A phenylalanine on one of its helices stands out in the binding site of this target, an HPr domain-containing protein from Eubacteriales. The binder is a nanobody.

Target sequence, possibly one domain of the protein: MESTNIRVKLNSVEQVRQFVETMRKYDGDVDVYSSNRNYLVDGKSILGVFSLGLDQELTVKFYNGATESFINTLQPFMLAA

Starting nanobody: EVQLQASGGGLVQAGGSLRLSCAASRSISSFLILGWYRQAPGKQRELVASILSNGYIYYPDSVKGRFAISRDNAENTVYLQMNSLKPEDTAVYYCNTIDEYLDSFWGQGTQVTVSS

Here is the predicted structure of the unmutated complex.
């Protein structure tokens, strides 16, 4: 299966908390990183995700892909066009 | 159940300092994130400092270099040292914790007023 990448932005600690809760429902490995950092954090770790920083453009990598329905649950966090 | 109480606010001249305290009703060593927030009249509540259980500390640019968060696990207390205070720092300050289950707990606020 191919990996799936999406871009998100988390503007508050509450958004970080809700994002991590949502990531914990994903059946598989998920990593998060920003362009400002040369490392990945576990998307299911609130400490990891928060350490990337608020108001940063983040890439979420789903290693086994993600269904359209799961991606749709992430709309509140996704970057607006 | 966790009770949090922020204290140490007051009226201070611009350029002055205050130290806020947040006392917890249980051990703070079990919380993943400890944070200070503020809310000015007509504004949304905003984060001003956080300290994570792994030692990571975050400040927004508006307070970076002026505010310092610390904790004392033996006293179950989180501190916010505020230096070089400006009138725009005027707000009610709150402390918040997030536990290992991602449950969020808020304390009562303390008023900080910075006169020009």
């Amino acid at each position: 299966m191919e990996s799936t990448n999406i871009r998100v932005k988390l503007n508050s600690v509450e958004q970080v908390r809700q994002f991590v809760e949502t990531m914990r429902k994903y059946d598989g490995d998920v990593d998060v990183y920003s362009s400002n950092r040369n490392y990945l954090v576990d998307g299911k770790s609130i400490l990891g995700v928060f350490s990337l920083g608020l108001d940063q453009e983040l890439t979420v990598k789903f290693y086994n892909g993600a269904t359209e329905s799961f991606i749709n649950t992430l709309q509140p966090f996704m970057l607006a066009a | 159940e966790v009770q949090l109480q922020a204290s140490g606010g007051g009226l201070v001249q611009a350029g002055g300092s205050l130290r806020l305290s947040c006392a917890a009703s249980r051990s703070i060593s079990s919380f993943l994130i400890l944070g200070w927030y503020r809310q000015a009249p007509g504004k949304q509540r905003e984060l001003v400092a956080s300290i994570l259980s792994n030692g990571y500390i975050y400040y927004p640019d508006s307070v970076k270099g002026r505010f310092a968060i610390s904790r004392d696990n033996a006293e179950n207390t989180v501190y916010l040292q505020m230096n070089s205070l400006k009138p725009e720092d005027t707000a009610v300050y709150y402390c918040n914790t997030i536990d290992e289950y991602l449950d969020s707990f808020w304390g009562q606020g303390t008023q900080v007023t910075v006169s020009s």

All structures and outcomes described here are computed, and none has been measured. Numbering runs sequentially along each chain, without an antibody scheme.

That phenylalanine is target F50. With target I46 and L47 it forms a hydrophobic patch, met by nanobody L32 and I33 from CDR1 and L52 from CDR2. On another target helix, R17, V20, E21 and R24 face CDR3.

Each step makes substitutions in the nanobody and is compared with the reference, the best design so far, which is initially the starting sequence.

## Step 1: L52N

Q: Nanobody L52 rests against target L47 and F50. What happens when it becomes asparagine?

A: The substitution is predicted to impair binding and is dropped. The variant has no reliable pose, so its contacts are unknown. Asparagine is close to leucine in size, but its amide probably finds no hydrogen-bond partner between two nonpolar side chains.

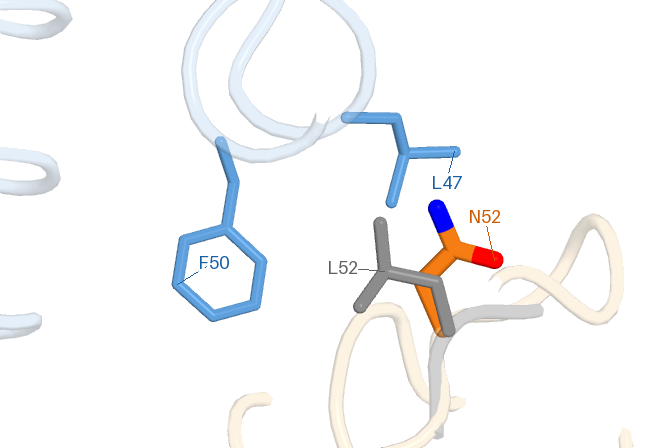
L52N laid onto the reference pose near target L47 and F50, with the old side chain gray, the new one orange and target residues blue. Throughout, dashed lines are the polar contacts of just the one model drawn; the text follows the consensus of the predictions, so the two can differ.

## Step 2: L32N

Q: Nanobody L32 leans on target I46. How does asparagine fare here?

A: Predicted binding is essentially unchanged, and the reference stays. The pose is uncertain, but the result suggests that this leucine's hydrophobic contact contributes little.

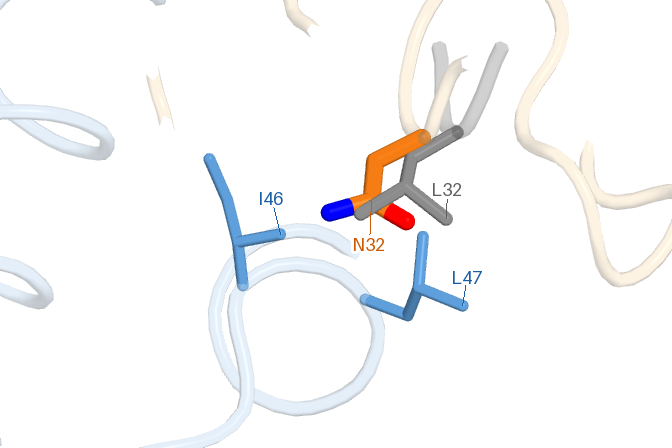
L32N beside target I46 and L47.

## Step 3: L52H, Y56F, E100Y

Q: Nanobody L52 contacts target L47 and F50, while Y56 grazes target F50 and E100 grazes target R24. What do these three substitutions do together?

A: The modelled interface deteriorates, and none is kept. No dependable pose emerges. A polar ring on the hydrophobic patch or the loss of a negative charge near arginine could matter, but the effects cannot be separated.

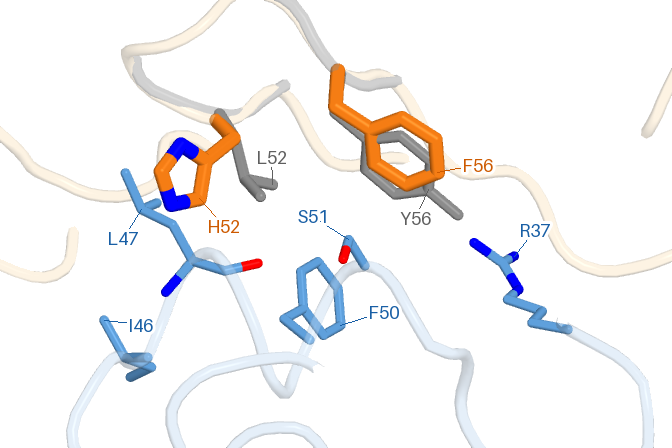
L52H and Y56F on the reference pose, with target R37, I46, L47, F50 and S51.

## Step 4: I33P, S53G, Y56E

Q: Nanobody I33 sits against target I46 and F50, S53 brushes target L47, and Y56 brushes target F50. What follows from proline, glycine and glutamate in their places?

A: The combination is predicted to impair binding and is discarded, with its contacts unresolved. Proline restricts the backbone, glycine loosens it, and glutamate brings charge near a nonpolar surface. Any of these could contribute.

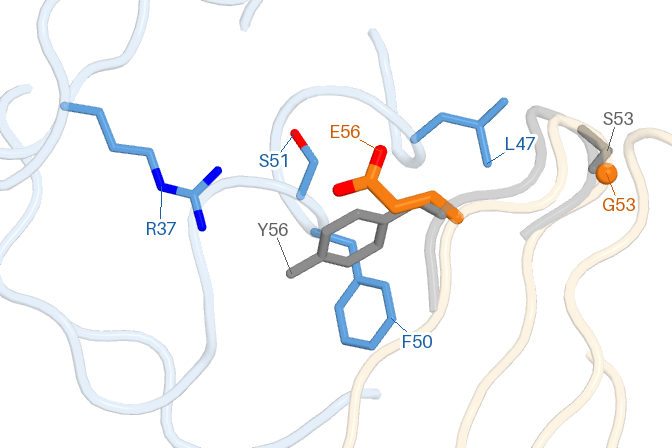
Y56E and S53G on the reference pose, with target R37, L47, F50 and S51.

## Step 5: L102G

Q: Nanobody L102 nestles among target V20, E21, R24 and I46, and its backbone hydrogen-bonds to target R17. What if the side chain is removed?

A: The modelled interface deteriorates, so leucine stays. The model cannot place the variant with confidence. Glycine could still make the backbone bond, but it probably leaves a gap and makes CDR3 more flexible.

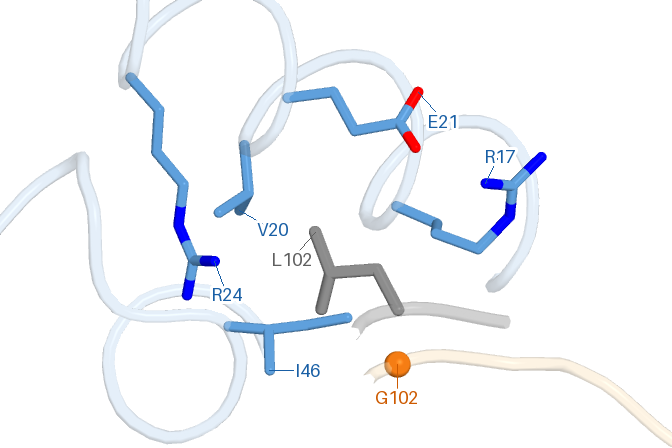
L102G on the reference pose, among target R17, V20, E21, R24 and I46.

## Step 6: S53V

Q: Nanobody S53 only just reaches target L47. What does valine do in its place?

A: It is predicted to impair binding and is set aside. No trustworthy contacts are available to explain this. Serine may suit the CDR2 turn better than a branched side chain does.

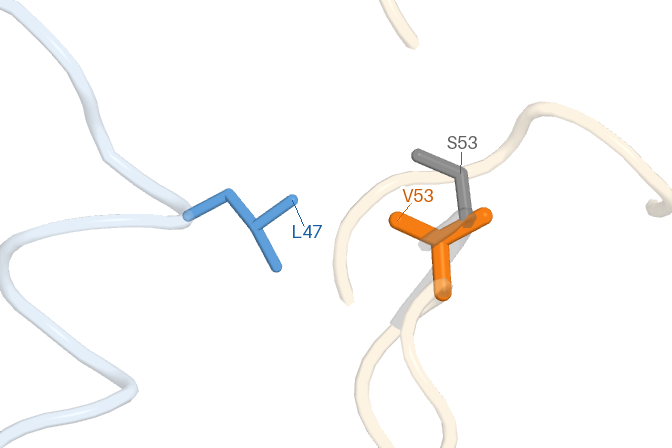
S53V beside target L47.

## Step 7: Y56N

Q: Nanobody Y56 makes glancing contact with target F50. How does a small amide compare?

A: With asparagine the modelled interface deteriorates, and the reference holds. The new arrangement is uncertain, but the aromatic ring may matter more than its light contact suggests.

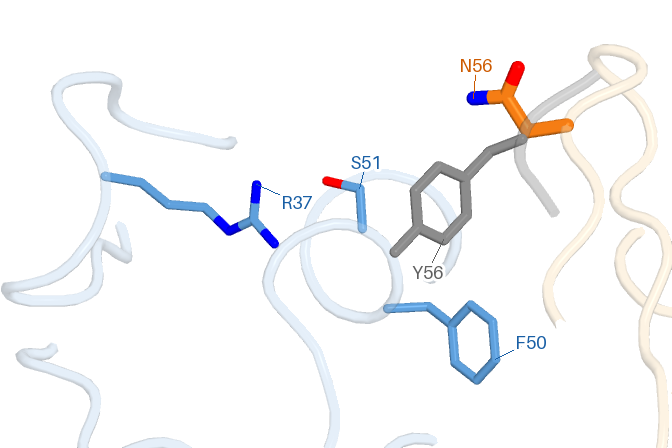
Y56N with target R37, F50 and S51.

## Step 8: L102Y

Q: What happens if nanobody L102, packed against target V20, E21, R24 and I46 with a backbone bond to R17, grows into tyrosine?

A: This substitution is predicted to impair binding and is not retained. It yields no reliable pose. Since glycine also fares worse, the space probably suits a medium-sized aliphatic side chain.

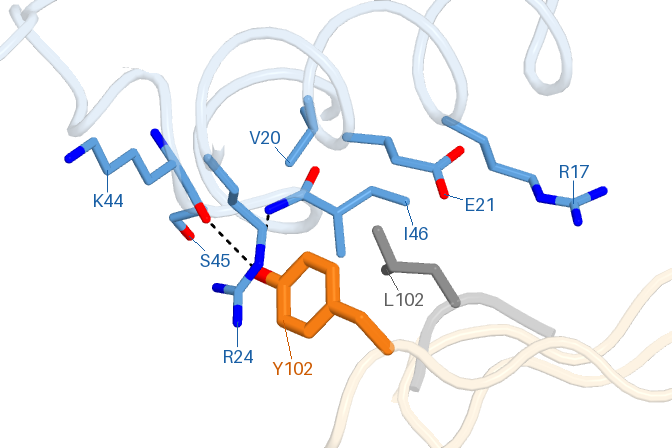
L102Y among target R17, V20, E21, R24 and I46.

## Step 9: Y58W

Q: Nanobody Y58 lies at the fringe of target F50. What is the effect of tryptophan?

A: The modelled interface deteriorates, and tyrosine remains. Where the indole would settle is unclear. Its extra bulk or the missing hydroxyl might be responsible.

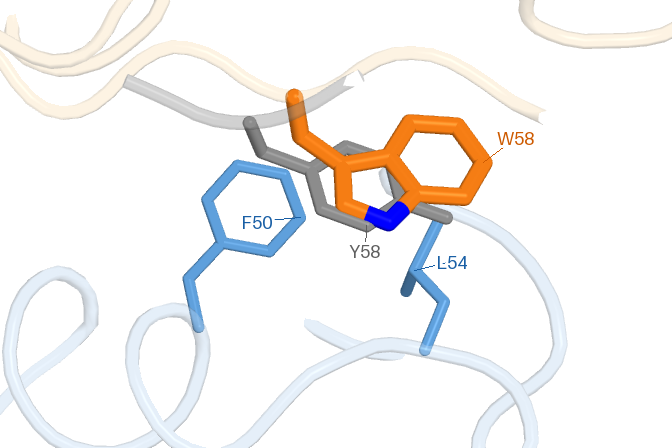
Y58W with target F50 and L54.

## Step 10: Y56S

Q: Serine keeps a hydroxyl but has no ring. How does it do in place of nanobody Y56, which skims target F50?

A: It is predicted to impair binding and is dropped, with no firm pose to inspect. Together with asparagine, it suggests that a short polar side chain cannot stand in for the ring.

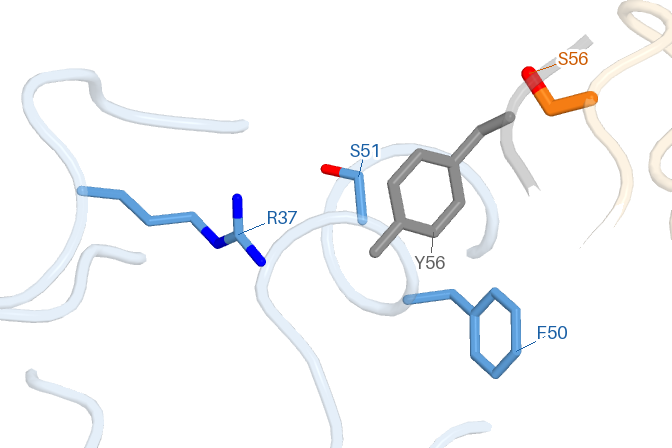
Y56S with target R37, F50 and S51.

## Step 11: L52W

Q: What does tryptophan do where nanobody L52 meets target L47 and F50?

A: The modelled interface deteriorates, leaving the reference in place. The variant's position is unresolved. Tryptophan is largely hydrophobic, so the likelier problem is too much bulk against the helix.

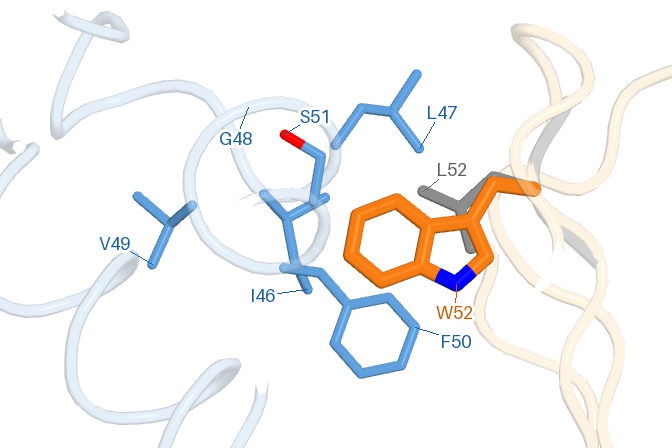
L52W on the reference pose, beside target I46 through S51.

## Step 12: S53W

Q: Nanobody S53 has only a faint contact with target L47. What if it becomes tryptophan?

A: The change is predicted to impair binding and is discarded. The contacts again cannot be read. Both larger hydrophobic replacements fare worse than serine, which hints that this position favors something small or polar.

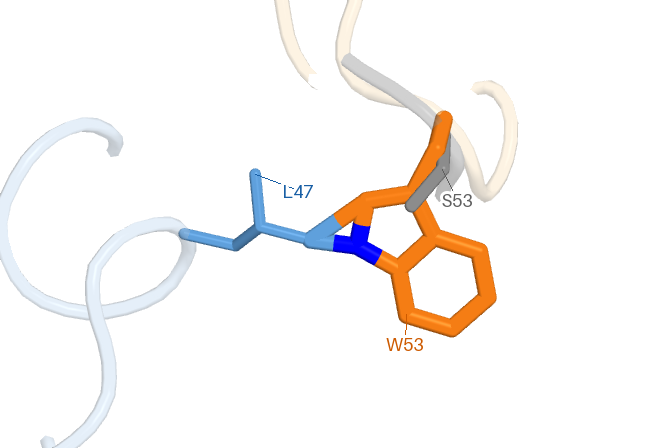
S53W beside target L47.

## Step 13: L52I, Y56K, I98Y

Q: Nanobody L52 lies on target L47 and F50, Y56 grazes target F50, and I98 rests against target R17. How do isoleucine, lysine and tyrosine fare together?

A: The modelled interface deteriorates, and all three are dropped. There is no dependable pose. Altered branching, added charge and added bulk arrive at once, so none can be singled out.

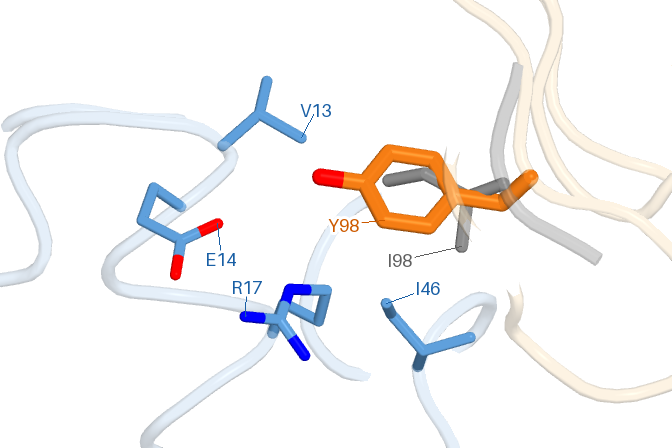
I98Y on the reference pose, with target V13, E14, R17 and I46.

## Step 14: L52F

Q: Nanobody L52 touches target L47 and the ring of target F50. What comes of giving it a ring of its own?

A: Phenylalanine is predicted to impair binding, so the reference stands. No convincing pose shows the rings stacking. As with tryptophan, the side chain is probably too large for the space.

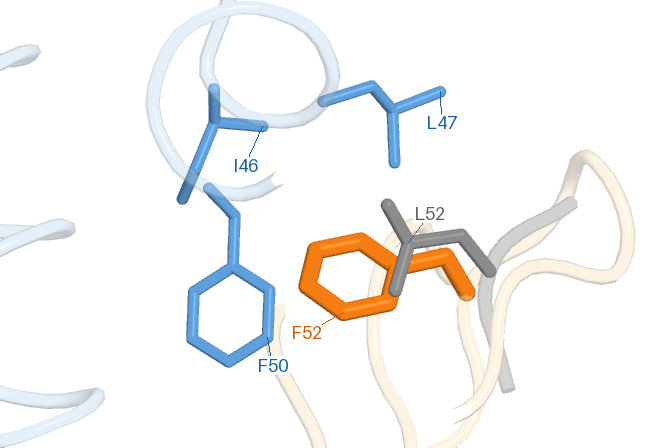
L52F with target I46, L47 and F50.

## Step 15: S50F

Q: Nanobody S50 scarcely reaches target F50. What happens when the serine becomes phenylalanine?

A: The modelled interface deteriorates, and the substitution is not kept. With the pose in doubt, the cause is unclear. A plain hydrophobic ring is apparently not enough in this setting.

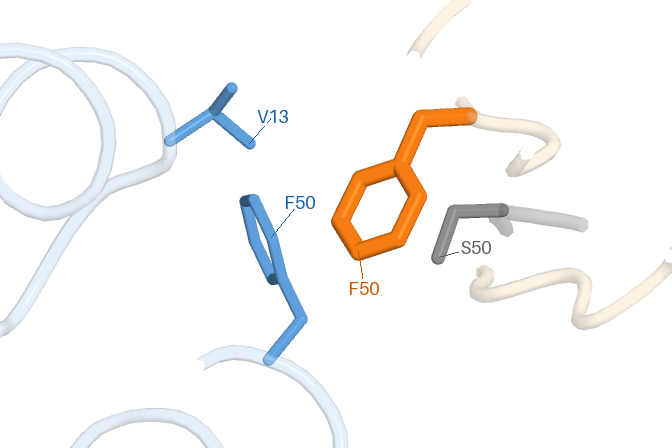
S50F on the nanobody, with target V13 and F50.

## Step 16: S104Q

Q: Nanobody S104, in CDR3, has no consistent contact with the target. What does glutamine do there?

A: It is predicted to improve binding, and the variant becomes the reference. Q104 hydrogen-bonds to target E14 and lies against target R17. Elsewhere, nanobody L32 gains contact with target L47, and nanobody Y58 with target L54. The longer side chain probably spans a gap that serine cannot, bringing an amide suited to this charged surface.

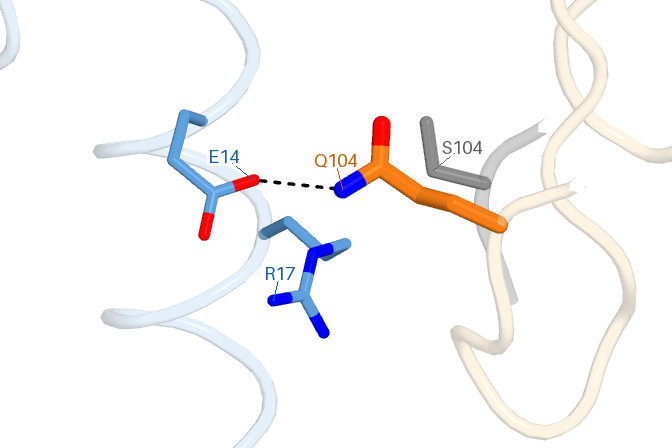
S104Q with target E14 and R17.

## Step 17: I98V

Q: Nanobody I98 rests against target R17. With Q104 now in place, what is the effect of shortening I98 by one carbon?

A: The modelled interface deteriorates sharply, and isoleucine stays. The variant has no reliable pose. The missing methyl group may pack against the nonpolar stem of the arginine or support CDR3, though the known contact does not explain so large an effect.

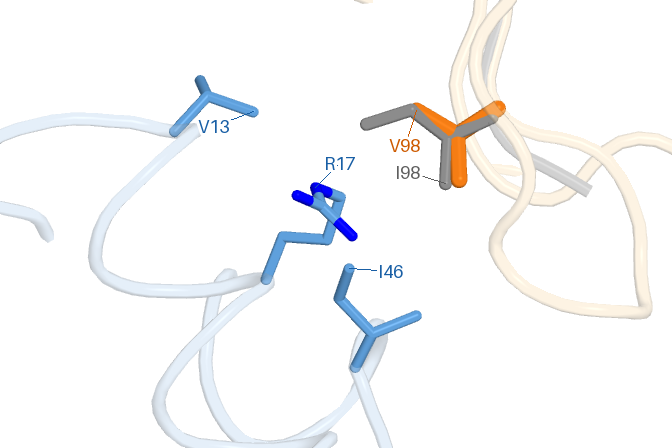
I98V on the reference pose, with target V13, R17 and I46.

## Step 18: L32D, S50Y, Y56F

Q: In the current reference, nanobody L32 contacts target I46 and L47, S50 contacts target F50, and Y56 contacts target F50 and S51. What do these three substitutions do together?

A: They are predicted to improve binding, and all enter the reference. Nanobody Y50 packs against target V13, F50 and L54 and hydrogen-bonds to the backbone of target F50. Nanobody F56 lies over target S51 and G53, while D32 makes no lasting contact.

Other nanobody residues adjust too. I33 reaches target L47, and L52 reaches target S51. Y58 leaves target F50 and gains a hydrogen bond to target D55, while Q104 loses its bond to target E14.

Tyrosine can both fill a hydrophobic space and donate a hydrogen bond, which might explain the contrast with S50F. However, the surrounding sequence differs and no substitution here is tested alone, so the gain belongs to the set.

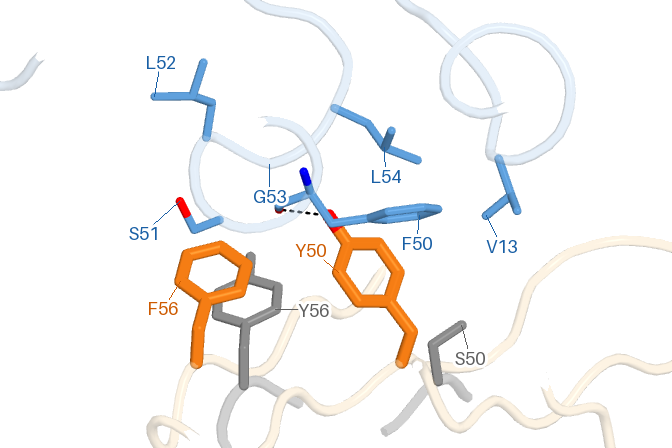
S50Y and Y56F with target V13, F50, S51, G53 and L54.

## Step 19: L52V

Q: Nanobody L52 now touches target L47, F50 and S51. How does valine compare?

A: The modelled interface improves, and V52 is carried forward. It keeps the contacts with target L47 and F50 but no longer touches S51. Nanobody N54 now packs against target L47 and hydrogen-bonds to target S51, while nanobody I33 loses its contact with target L47.

Valine probably preserves the hydrophobic packing while letting N54 approach the helix. That fits the poorer results with asparagine and the large rings, although those come from the starting sequence.

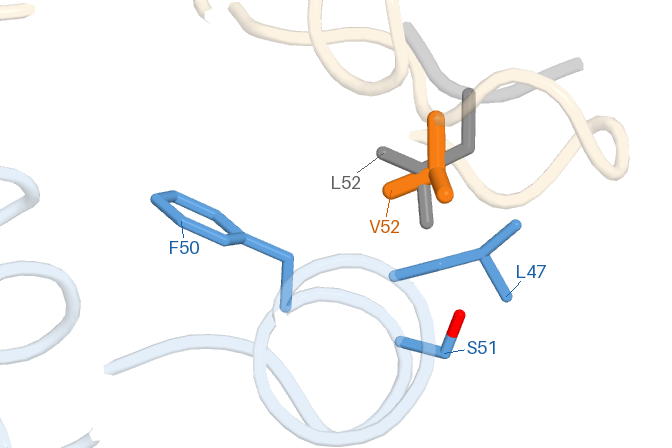
L52V with target L47, F50 and S51.

## What this target wants

The best design overall carries L32D, S50Y, L52V, Y56F and S104Q. It is predicted to bind far better than the start, and its modelled interface is a confident one.

Final sequence: EVQLQASGGGLVQAGGSLRLSCAASRSISSFDILGWYRQAPGKQRELVAYIVSNGFIYYPDSVKGRFAISRDNAENTVYLQMNSLKPEDTAVYYCNTIDEYLDQFWGQGTQVTVSS

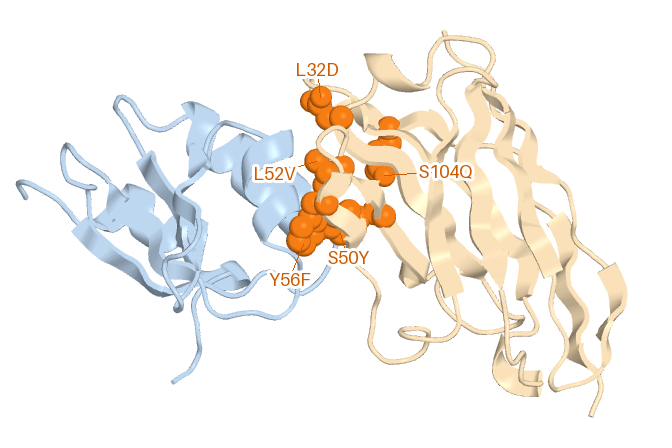
The final complex, with the target pale blue, the nanobody pale orange and side chains that differ from the start as orange spheres.

Around target I46, L47 and F50, the predictions favor compact hydrophobic side chains, supplied by nanobody I33 and V52. Aromatic rings cover the neighboring surface. Nanobody Y50 spans target V13, F50 and L54, F56 covers target S51 and G53, and Y58 contacts target G53 and L54. Framework L47 of the nanobody also touches target V13. Hydrogen bonds accompany this packing, from nanobody Y50 to the backbone of target F50, from N54 to target S51, and from Y58 to target D55.

Along the charged helix, the predictions favor isoleucine at nanobody position 98, against target R17 and I46, and leucine at 102, among target V20, E21, R24 and I46. Backbone hydrogen bonds link nanobody L102 to target R17 and nanobody E100 to target R24. Glutamine at 104 rests on target R17, though its bond to target E14 does not persist. Nanobody position 32 appears tolerant of polar residues, and D32 touches target I46 in the final model.

In the nanobody, the predictions argue against asparagine or large rings at 52, larger hydrophobic residues at 53, short polar residues at 56, tryptophan at 58, and glycine or tyrosine at 102. Phenylalanine alone at 50 is also disfavored, and the largest predicted loss comes from shortening I98 to valine.